The target is a glycoside hydrolase family 15 protein from Brevibacillus.

Target sequence: MPKSPGKKREATQQGETIRQFICEHGTANGRLIKSVGDHSVDASLLWLALPYGIVDVADPLMIRTVQAIEEELRAGYGVHRYPTDTYYGGGQWLLLFAWLGWYYVKTGRREEAEKIAAWMVSQRQASGLPEQVQEHLLSPTHYEMWVERAGHPAVPLLWSHAMFLVLAAELGIRY

Starting minibinder sequence: HFERFLFNPDIFMMVVVGQELLKNGMSIDEVLDLLEEEVGFDFDEYFPDEEDFDDFLDFIEENR

Co-folded model of the target and the binder:
């Protein structure tokens, strides 16, 4: 049965309204910002591009945001959430790195995405994919404080596995 | 009820993942198997009401 034109048009208009708000209030220096009151970059800003394209993958705002993620948040083979993260010492998040890999597939950077998938596989523990790895910690003194208060970081993390499945599907690899 | 899905981030994420797996050629049965077996998503824990589970499936398939 054909879909109603009114519903498709309403969804498009809602997406454009959200995009317009972000362009007016959620940007600084030609890129997306973590929040209105915080101009730092956050790797979770990728959700605005994928899956729904609120800000298109090829939009200059998103391109510059990804460049900031690469410059400020990538360390070695991982990615931090945001620059001042102290949670478990400010480790590197598998789910966000898979999201970055997804962006790379969508923008023609397949080799980069394949390296991410391989790295995530290499970080698998006996019970599964961890939430984060403690490489290149942003705030090392906070790691032991968090472990004492709340126990070790999650393994497995549902979201790490979920985002790896998306990345693997986009790359056409078996899992 | 889609509002419930928006307020539970785990459910929202599974909808997103399910939609992307469908777009990449998987069947809904394969998607459900992967969410349960590989992701570890416990459908009985999140959807004690069968109607909520049916709504979840509809959301995954709606944007196919």
């Amino acid at each position: 049965m054909p879909k109603s034109p009114g519903k498709k048009r309403e969804a498009t208009q809602q997406g454009e309204t959200i995009r317009q708000f972000i362009c007016e209030h959620g940007t600084a220096n030609g890129r997306l910002i973590k929040s209105v009151g915080d101009h730092s970059v956050d790797a979770s800003l990728l959700w605005l591009a994928l899956p729904y394209g609120i800000v298109d993958v090829a939009d200059p705002l998103m391109i510059r945001t990804v460049q900031a993620i690469e410059e400020e948040l990538r360390a070695g083979y991982g990615v931090h959430r945001y620059p001042t993260d102290t949670y478990y010492g400010g480790g590197q998040w598998l789910l966000l790195f898979a999201w970055l890999g997804w962006y790379y597939v969508k923008t023609g950077r397949r080799e980069e995405a394949e390296k991410i998938a391989a790295w995530m596989v290499s970080q698998r523990q006996a019970s599964g994919l961890p939430e984060q790895v403690q490489e290149h910690l942003l705030s090392p003194t906070h790691y032991e404080m968090w472990v004492e208060r709340a126990g070790h970081p999650a393994v497995p993390l549902l979201w790490s596995h979920a985002m790896f499945l998306v990345l693997a599907a986009e790359l056409g690899i078996r899992y | 009820h889609f509002e419930r899905f928006l307020f539970n981030p785990d459910i929202f994420m599974m909808v997103v993942v399910g939609q992307e797996l469908l777009k990449n050629g998987m069947s809904i049965d394969e998607v459900l198997d992967l969410l349960e077996e590989e992701v570890g998503f416990d459908f009985d824990e999140y959807f004690p009401d069968e109607e909520d589970f049916d709504d979840f499936l509809d959301f995954i398939e709606e944007n196919r």

All structures here are computer models, and the effects on binding are predicted from them, not measured.

What do E20Q and E37N, in the binder's second and third helices, do? Predicted affinity is essentially unchanged, so the starting design remains the baseline. Gln20 packs against the target's Trp102 and Val166 as Glu20 does, and removing the negative charge near the target's Glu170 brings no evident gain. Position 37 has no steady target contact either way.

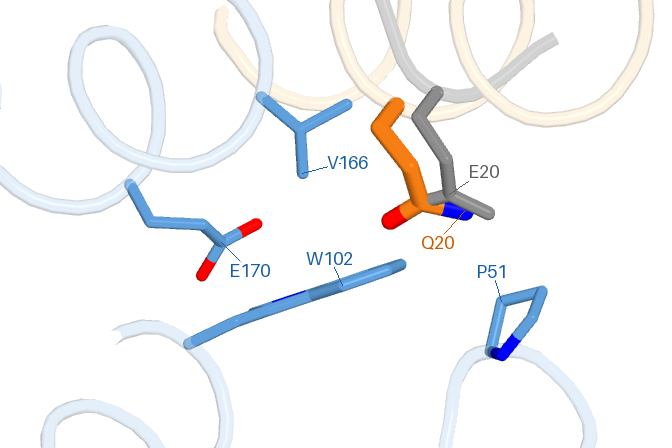
E20Q near the target's Trp102, Val166 and Glu170, with the old side chain gray, the new one orange and target residues blue. Dashes in these pictures mark polar contacts in a single prediction; a bond that most other predictions lack is treated as absent in the text.

What if E20Q is paired with L34F in the third helix? This variant is predicted to bind far worse, and it cannot be placed reliably on the target. The baseline's Leu34 rests against the target's Leu165 and Tyr175. Since E20Q was tolerated before, the bulkier, stiffer phenylalanine is the likelier cause.

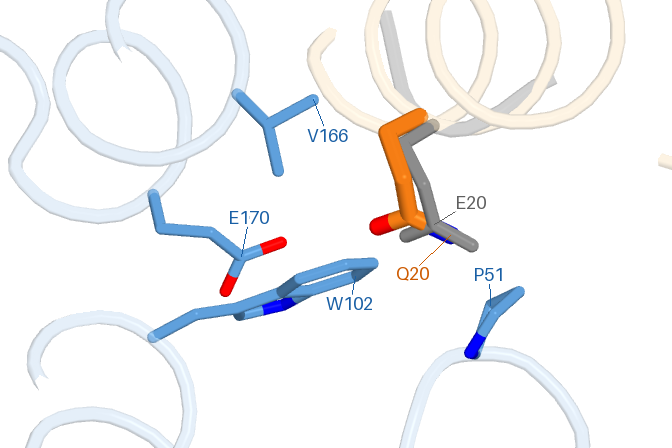
E20Q overlaid on the baseline pose, near the target's Trp102, Val166 and Glu170.

How does the binder respond to M13W, Q19V, L21V and L34T? Predicted affinity decreases sharply, leaving no dependable binding pose. In the baseline, Met13 lies against the target's Trp99, Trp159 and Met163, Gln19 hydrogen-bonds to its Tyr52, and both leucines touch its Leu165. Tryptophan may crowd the site, valine cannot make the hydrogen bond, and shorter side chains may not reach Leu165.

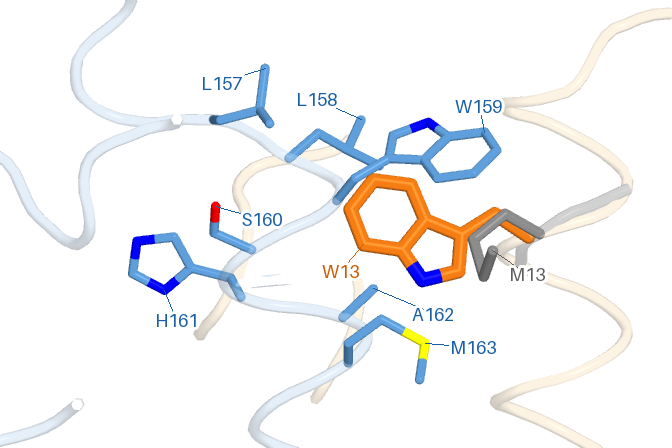
M13W overlaid on the baseline pose, near the target's Leu158, Trp159 and Met163.

What comes of V16Y and V17W in the second helix? The pair is predicted to destabilize the complex severely, and the binder's placement becomes uncertain. Its Val16 normally meets the target's Pro51 and Tyr52, and its Val17 the target's Ala162 and Val166. Large rings probably hold the helix away from that surface.

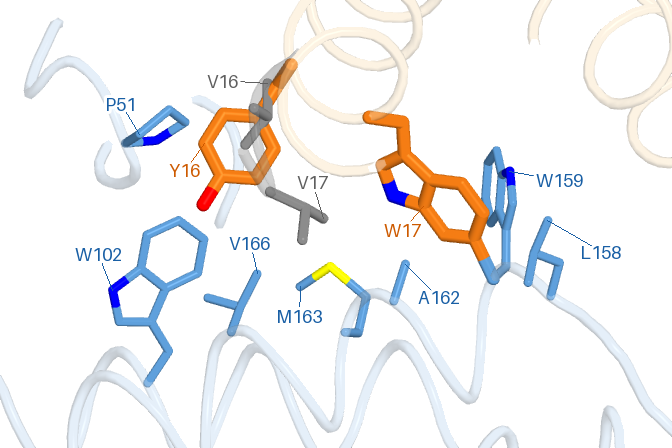
V16Y and V17W near the target's Pro51, Trp102, Ala162 and Val166.

And M13D, E20L, L21F and N24R, along the same helix? The predicted effect is strongly negative, with no trustworthy pose. Asp13 would put a charge into the target's hydrophobic patch, while Arg24 replaces an asparagine that touches the target's Ala169 and hydrogen-bonds to its Glu170. Leu20 and Phe21 also reshape the binding face, so no single cause stands out.

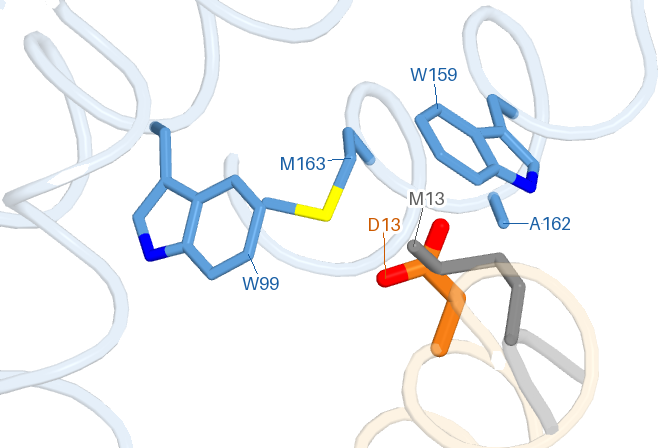
M13D near the target's Trp99, Trp159 and Met163.

What happens with L21F and, in the fourth helix, E62L? The variant is predicted to bind worse. Phe21 reaches the target's Ala169 as well as Leu165, and Leu62 meets the target's Lys7 and Lys8. However, the binder's Asn24 loses its hold on Ala169 and Glu170, and its Glu20 leaves the target's Val166. The ring may be displacing these neighbors.

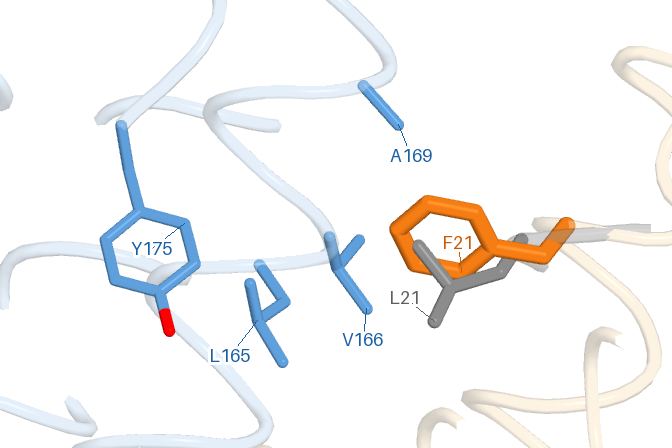
L21F near the target's Leu165, Ala169 and Tyr175.

What is the effect of V17A with M26Y, in the loop after the second helix? Predicted affinity increases greatly, and this variant becomes the baseline. Met26 packed on the target's Tyr175, whereas Tyr26 lies against the target's Arg174 and hydrogen-bonds to the Tyr175 backbone. Ala17 keeps the target's Ala162 but gives up Val166, and the binder's Val16 shifts from the target's Tyr52 to Trp102. A closer-seated helix, the new loop anchor or both could explain the gain.

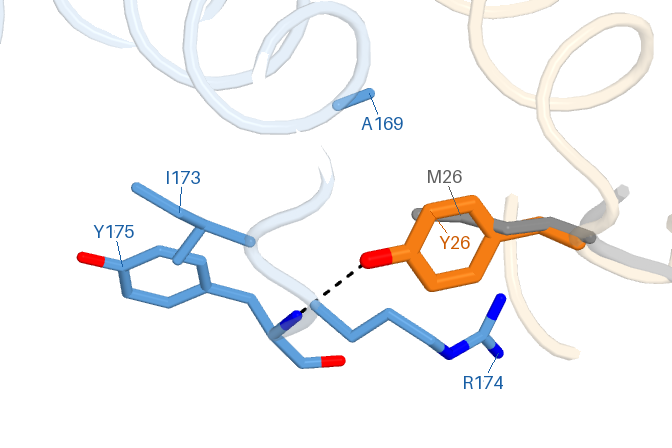
M26Y near the target's Arg174 and Tyr175.

How do V16I and, in the third helix, I28V compare? The predicted effect is neutral, and the baseline stays. Ile16 adds the target's Trp99 to valine's contacts with Pro51 and Trp102, without apparent benefit. Position 28 makes no lasting target contact.

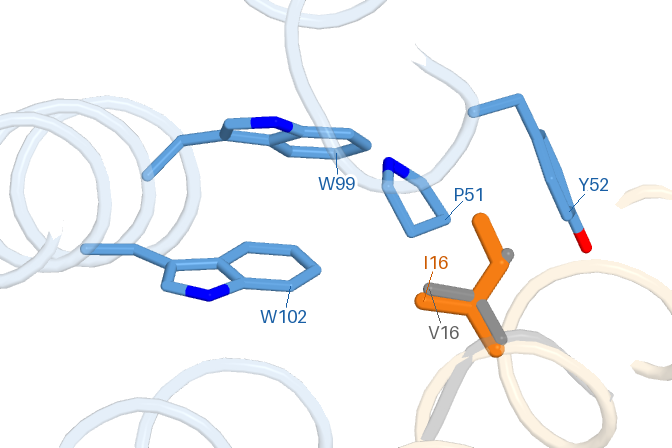
V16I near the target's Pro51, Trp99 and Trp102.

What about D10E, L21F, L34W and V39A? Together they are expected to reduce affinity drastically, and no reliable pose emerges. The baseline's Asp10 hydrogen-bonds to the target's Trp159, and its Val39 nestles among the target's Leu158, His161, Ala162 and Leu165. Glutamate may misalign that bond and alanine leave a gap, while the rings may crowd the target's Leu165 and Tyr175.

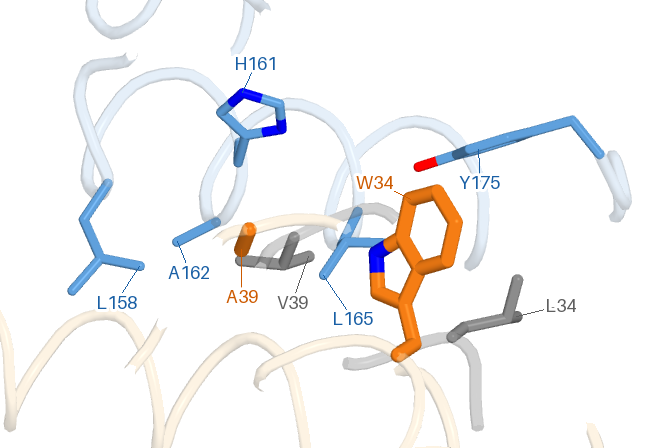
V39A and L34W near the target's Leu158, His161, Leu165 and Tyr175.

What does E20Q do alongside the loop substitution D49E? Predicted affinity holds level, and neither is kept. Gln20 again preserves packing on the target's Trp102 and Val166, and position 49 has no regular target partner. The like charge near the target's Glu170 appears to cost little.

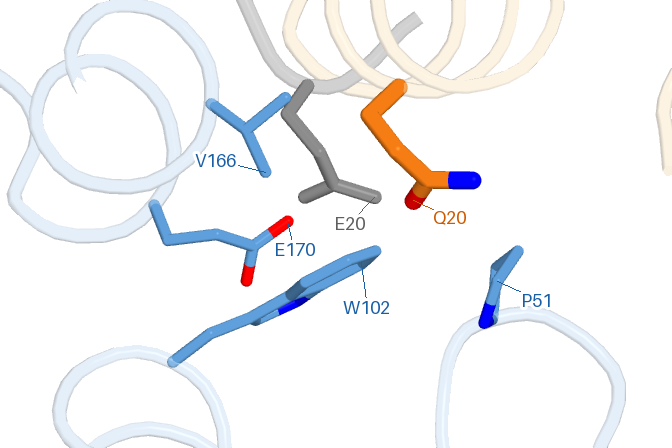
E20Q near the target's Trp102, Val166 and Glu170.

How does a variant with P9L, V16M, E38S and F41Y fare? It is predicted to bind much worse. Leu9 keeps proline's contact with the target's Trp159, Met16 trades the target's Trp102 for Trp99 and Met163, and Tyr41 loses a faint touch on the target's Leu158. Ser38 lacks Glu38's backbone-mediated hydrogen bond to the target's His161. The binder's Tyr26 also loses its hydrogen bond and its Val39 some packing, suggesting a broadly shifted fit.

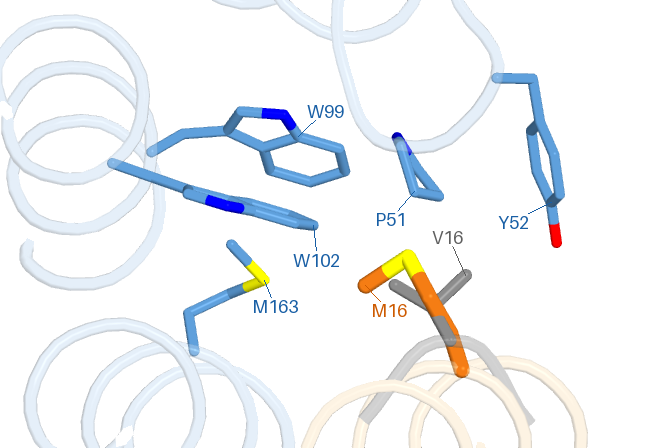
V16M near the target's Pro51, Trp99, Trp102 and Met163.

What follows from F2M in the first helix, V16I, and F56Y and D58E in the fourth? They are predicted to stabilize the complex, and all pass into the new baseline. Unlike Phe2, the flexible Met2 settles against the target's Tyr52, while Ile16 again reaches the target's Trp99. Positions 56 and 58 make no steady target contact. V16I gave no gain earlier, so Met2 is a plausible contributor, though it is not tested alone.

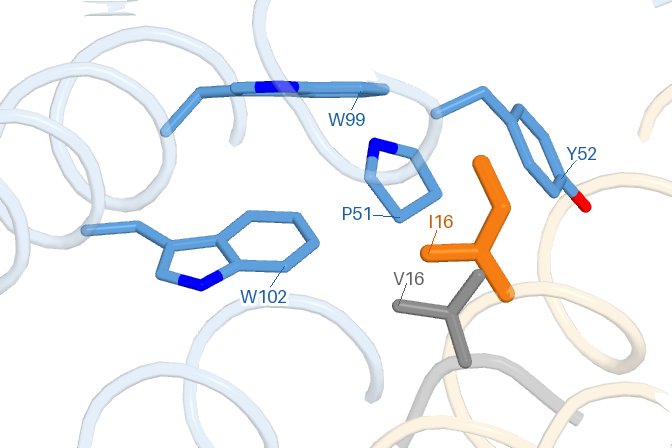
V16I near the target's Pro51, Tyr52, Trp99 and Trp102.

What about S27T in a loop and E50Q in the fourth helix? Predicted affinity is about the same, so the baseline stands. Neither position engages the target steadily, before or after. A salt bridge appears between the binder's Glu58 and the target's Lys7, to no clear advantage.

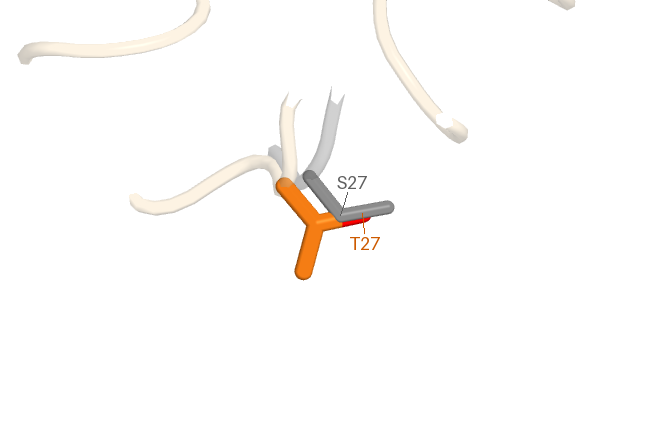
S27T, with no target residue close enough to be drawn.

What do Y26L and L34R do? They are expected to reduce affinity. Leu26 loses tyrosine's packing on the target's Arg174 and its hydrogen bond to the target's Tyr175. Arg34 abandons leucine's contact with Tyr175 and brings a positive charge near Arg174, whose salt bridge with the binder's Glu30 disappears. Lost anchoring and repulsion may both contribute.

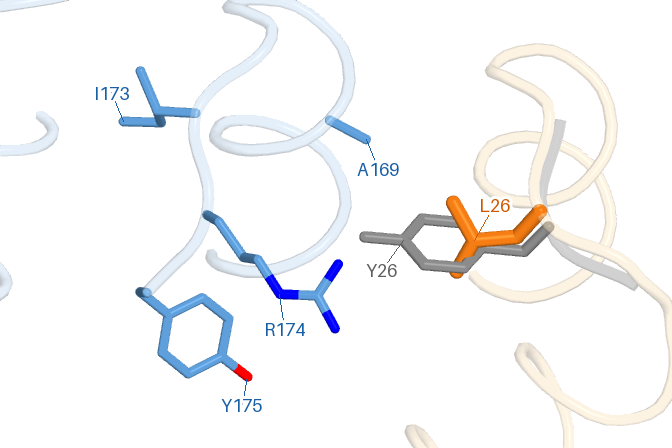
Y26L near the target's Arg174 and Tyr175.

How do M13L, L21T, V39T and Y46F affect the complex? They are predicted to destabilize it greatly. Leu13 gains the target's Leu158 and Ala162 but loses Trp99. Thr21 only grazes the target's Leu165, Thr39 lets go of Leu158 and Leu165, and Phe46 loses a marginal Leu158 contact. The binder's Asn24 also drops its hydrogen bond to the target's Glu170. Polar threonines probably suit this hydrophobic surface poorly.

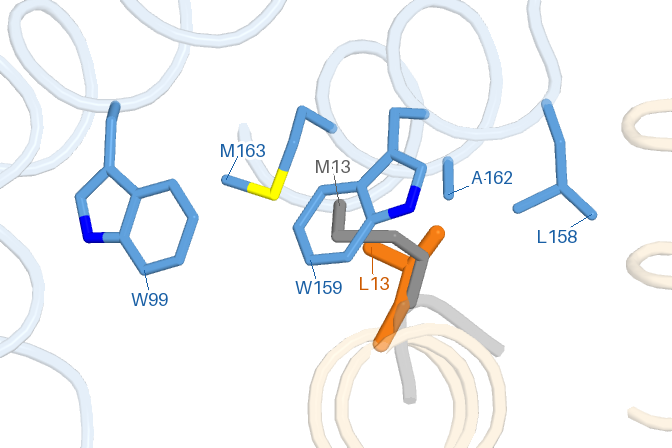
M13L near the target's Trp99, Leu158, Trp159 and Met163.

What results from Q19T with S27T? The predicted effect is negligible, and the baseline is retained. Thr19 gives up glutamine's hydrogen bond and packing with the target's Tyr52, and position 27 still has no steady contact. The binder's Phe12 now meets Tyr52, which may compensate.

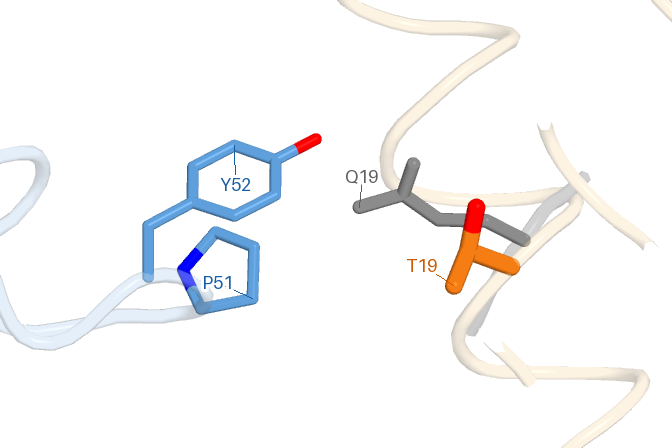
Q19T near the target's Pro51 and Tyr52.

The best design carries F2M, V16I, V17A, M26Y, F56Y and D58E. It has a confidently modelled interface and is predicted to bind far better than the starting design.

Its sequence is: HMERFLFNPDIFMMVIAGQELLKNGYSIDEVLDLLEEEVGFDFDEYFPDEEDFDDYLEFIEENR

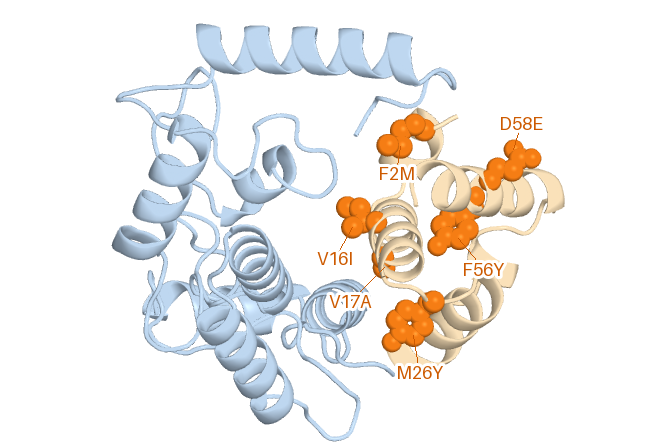
The whole final complex, with the target pale blue, the binder pale orange and side chains that differ from the start as orange spheres.

The predictions favor a binder that lays compact or flexible nonpolar side chains on this target's hydrophobic helices. That means Met13 against the target's Trp99, Trp159 and Met163, valine or isoleucine at 16 by Pro51 and Trp102, a small Ala17 facing Ala162, and Leu21 and Val39 on Leu165. Around this core, the preferred design hydrogen-bonds through Asp10, Asn24 and Glu38 to the target's Trp159, Glu170 and His161, and places Met2 on the target's Tyr52. The binder's Tyr26, Glu30 and Leu34 hold the target's terminal Arg174 and Tyr175.

Position 20 accepts glutamate or glutamine, and Gln19 seems replaceable by threonine. The predictions argue against large rings at binder positions 13, 16, 17, 21 and 34, polar or charged groups in the hydrophobic core, and positive charge beside the target's Arg174, although these lessons all come from substitutions made in combination.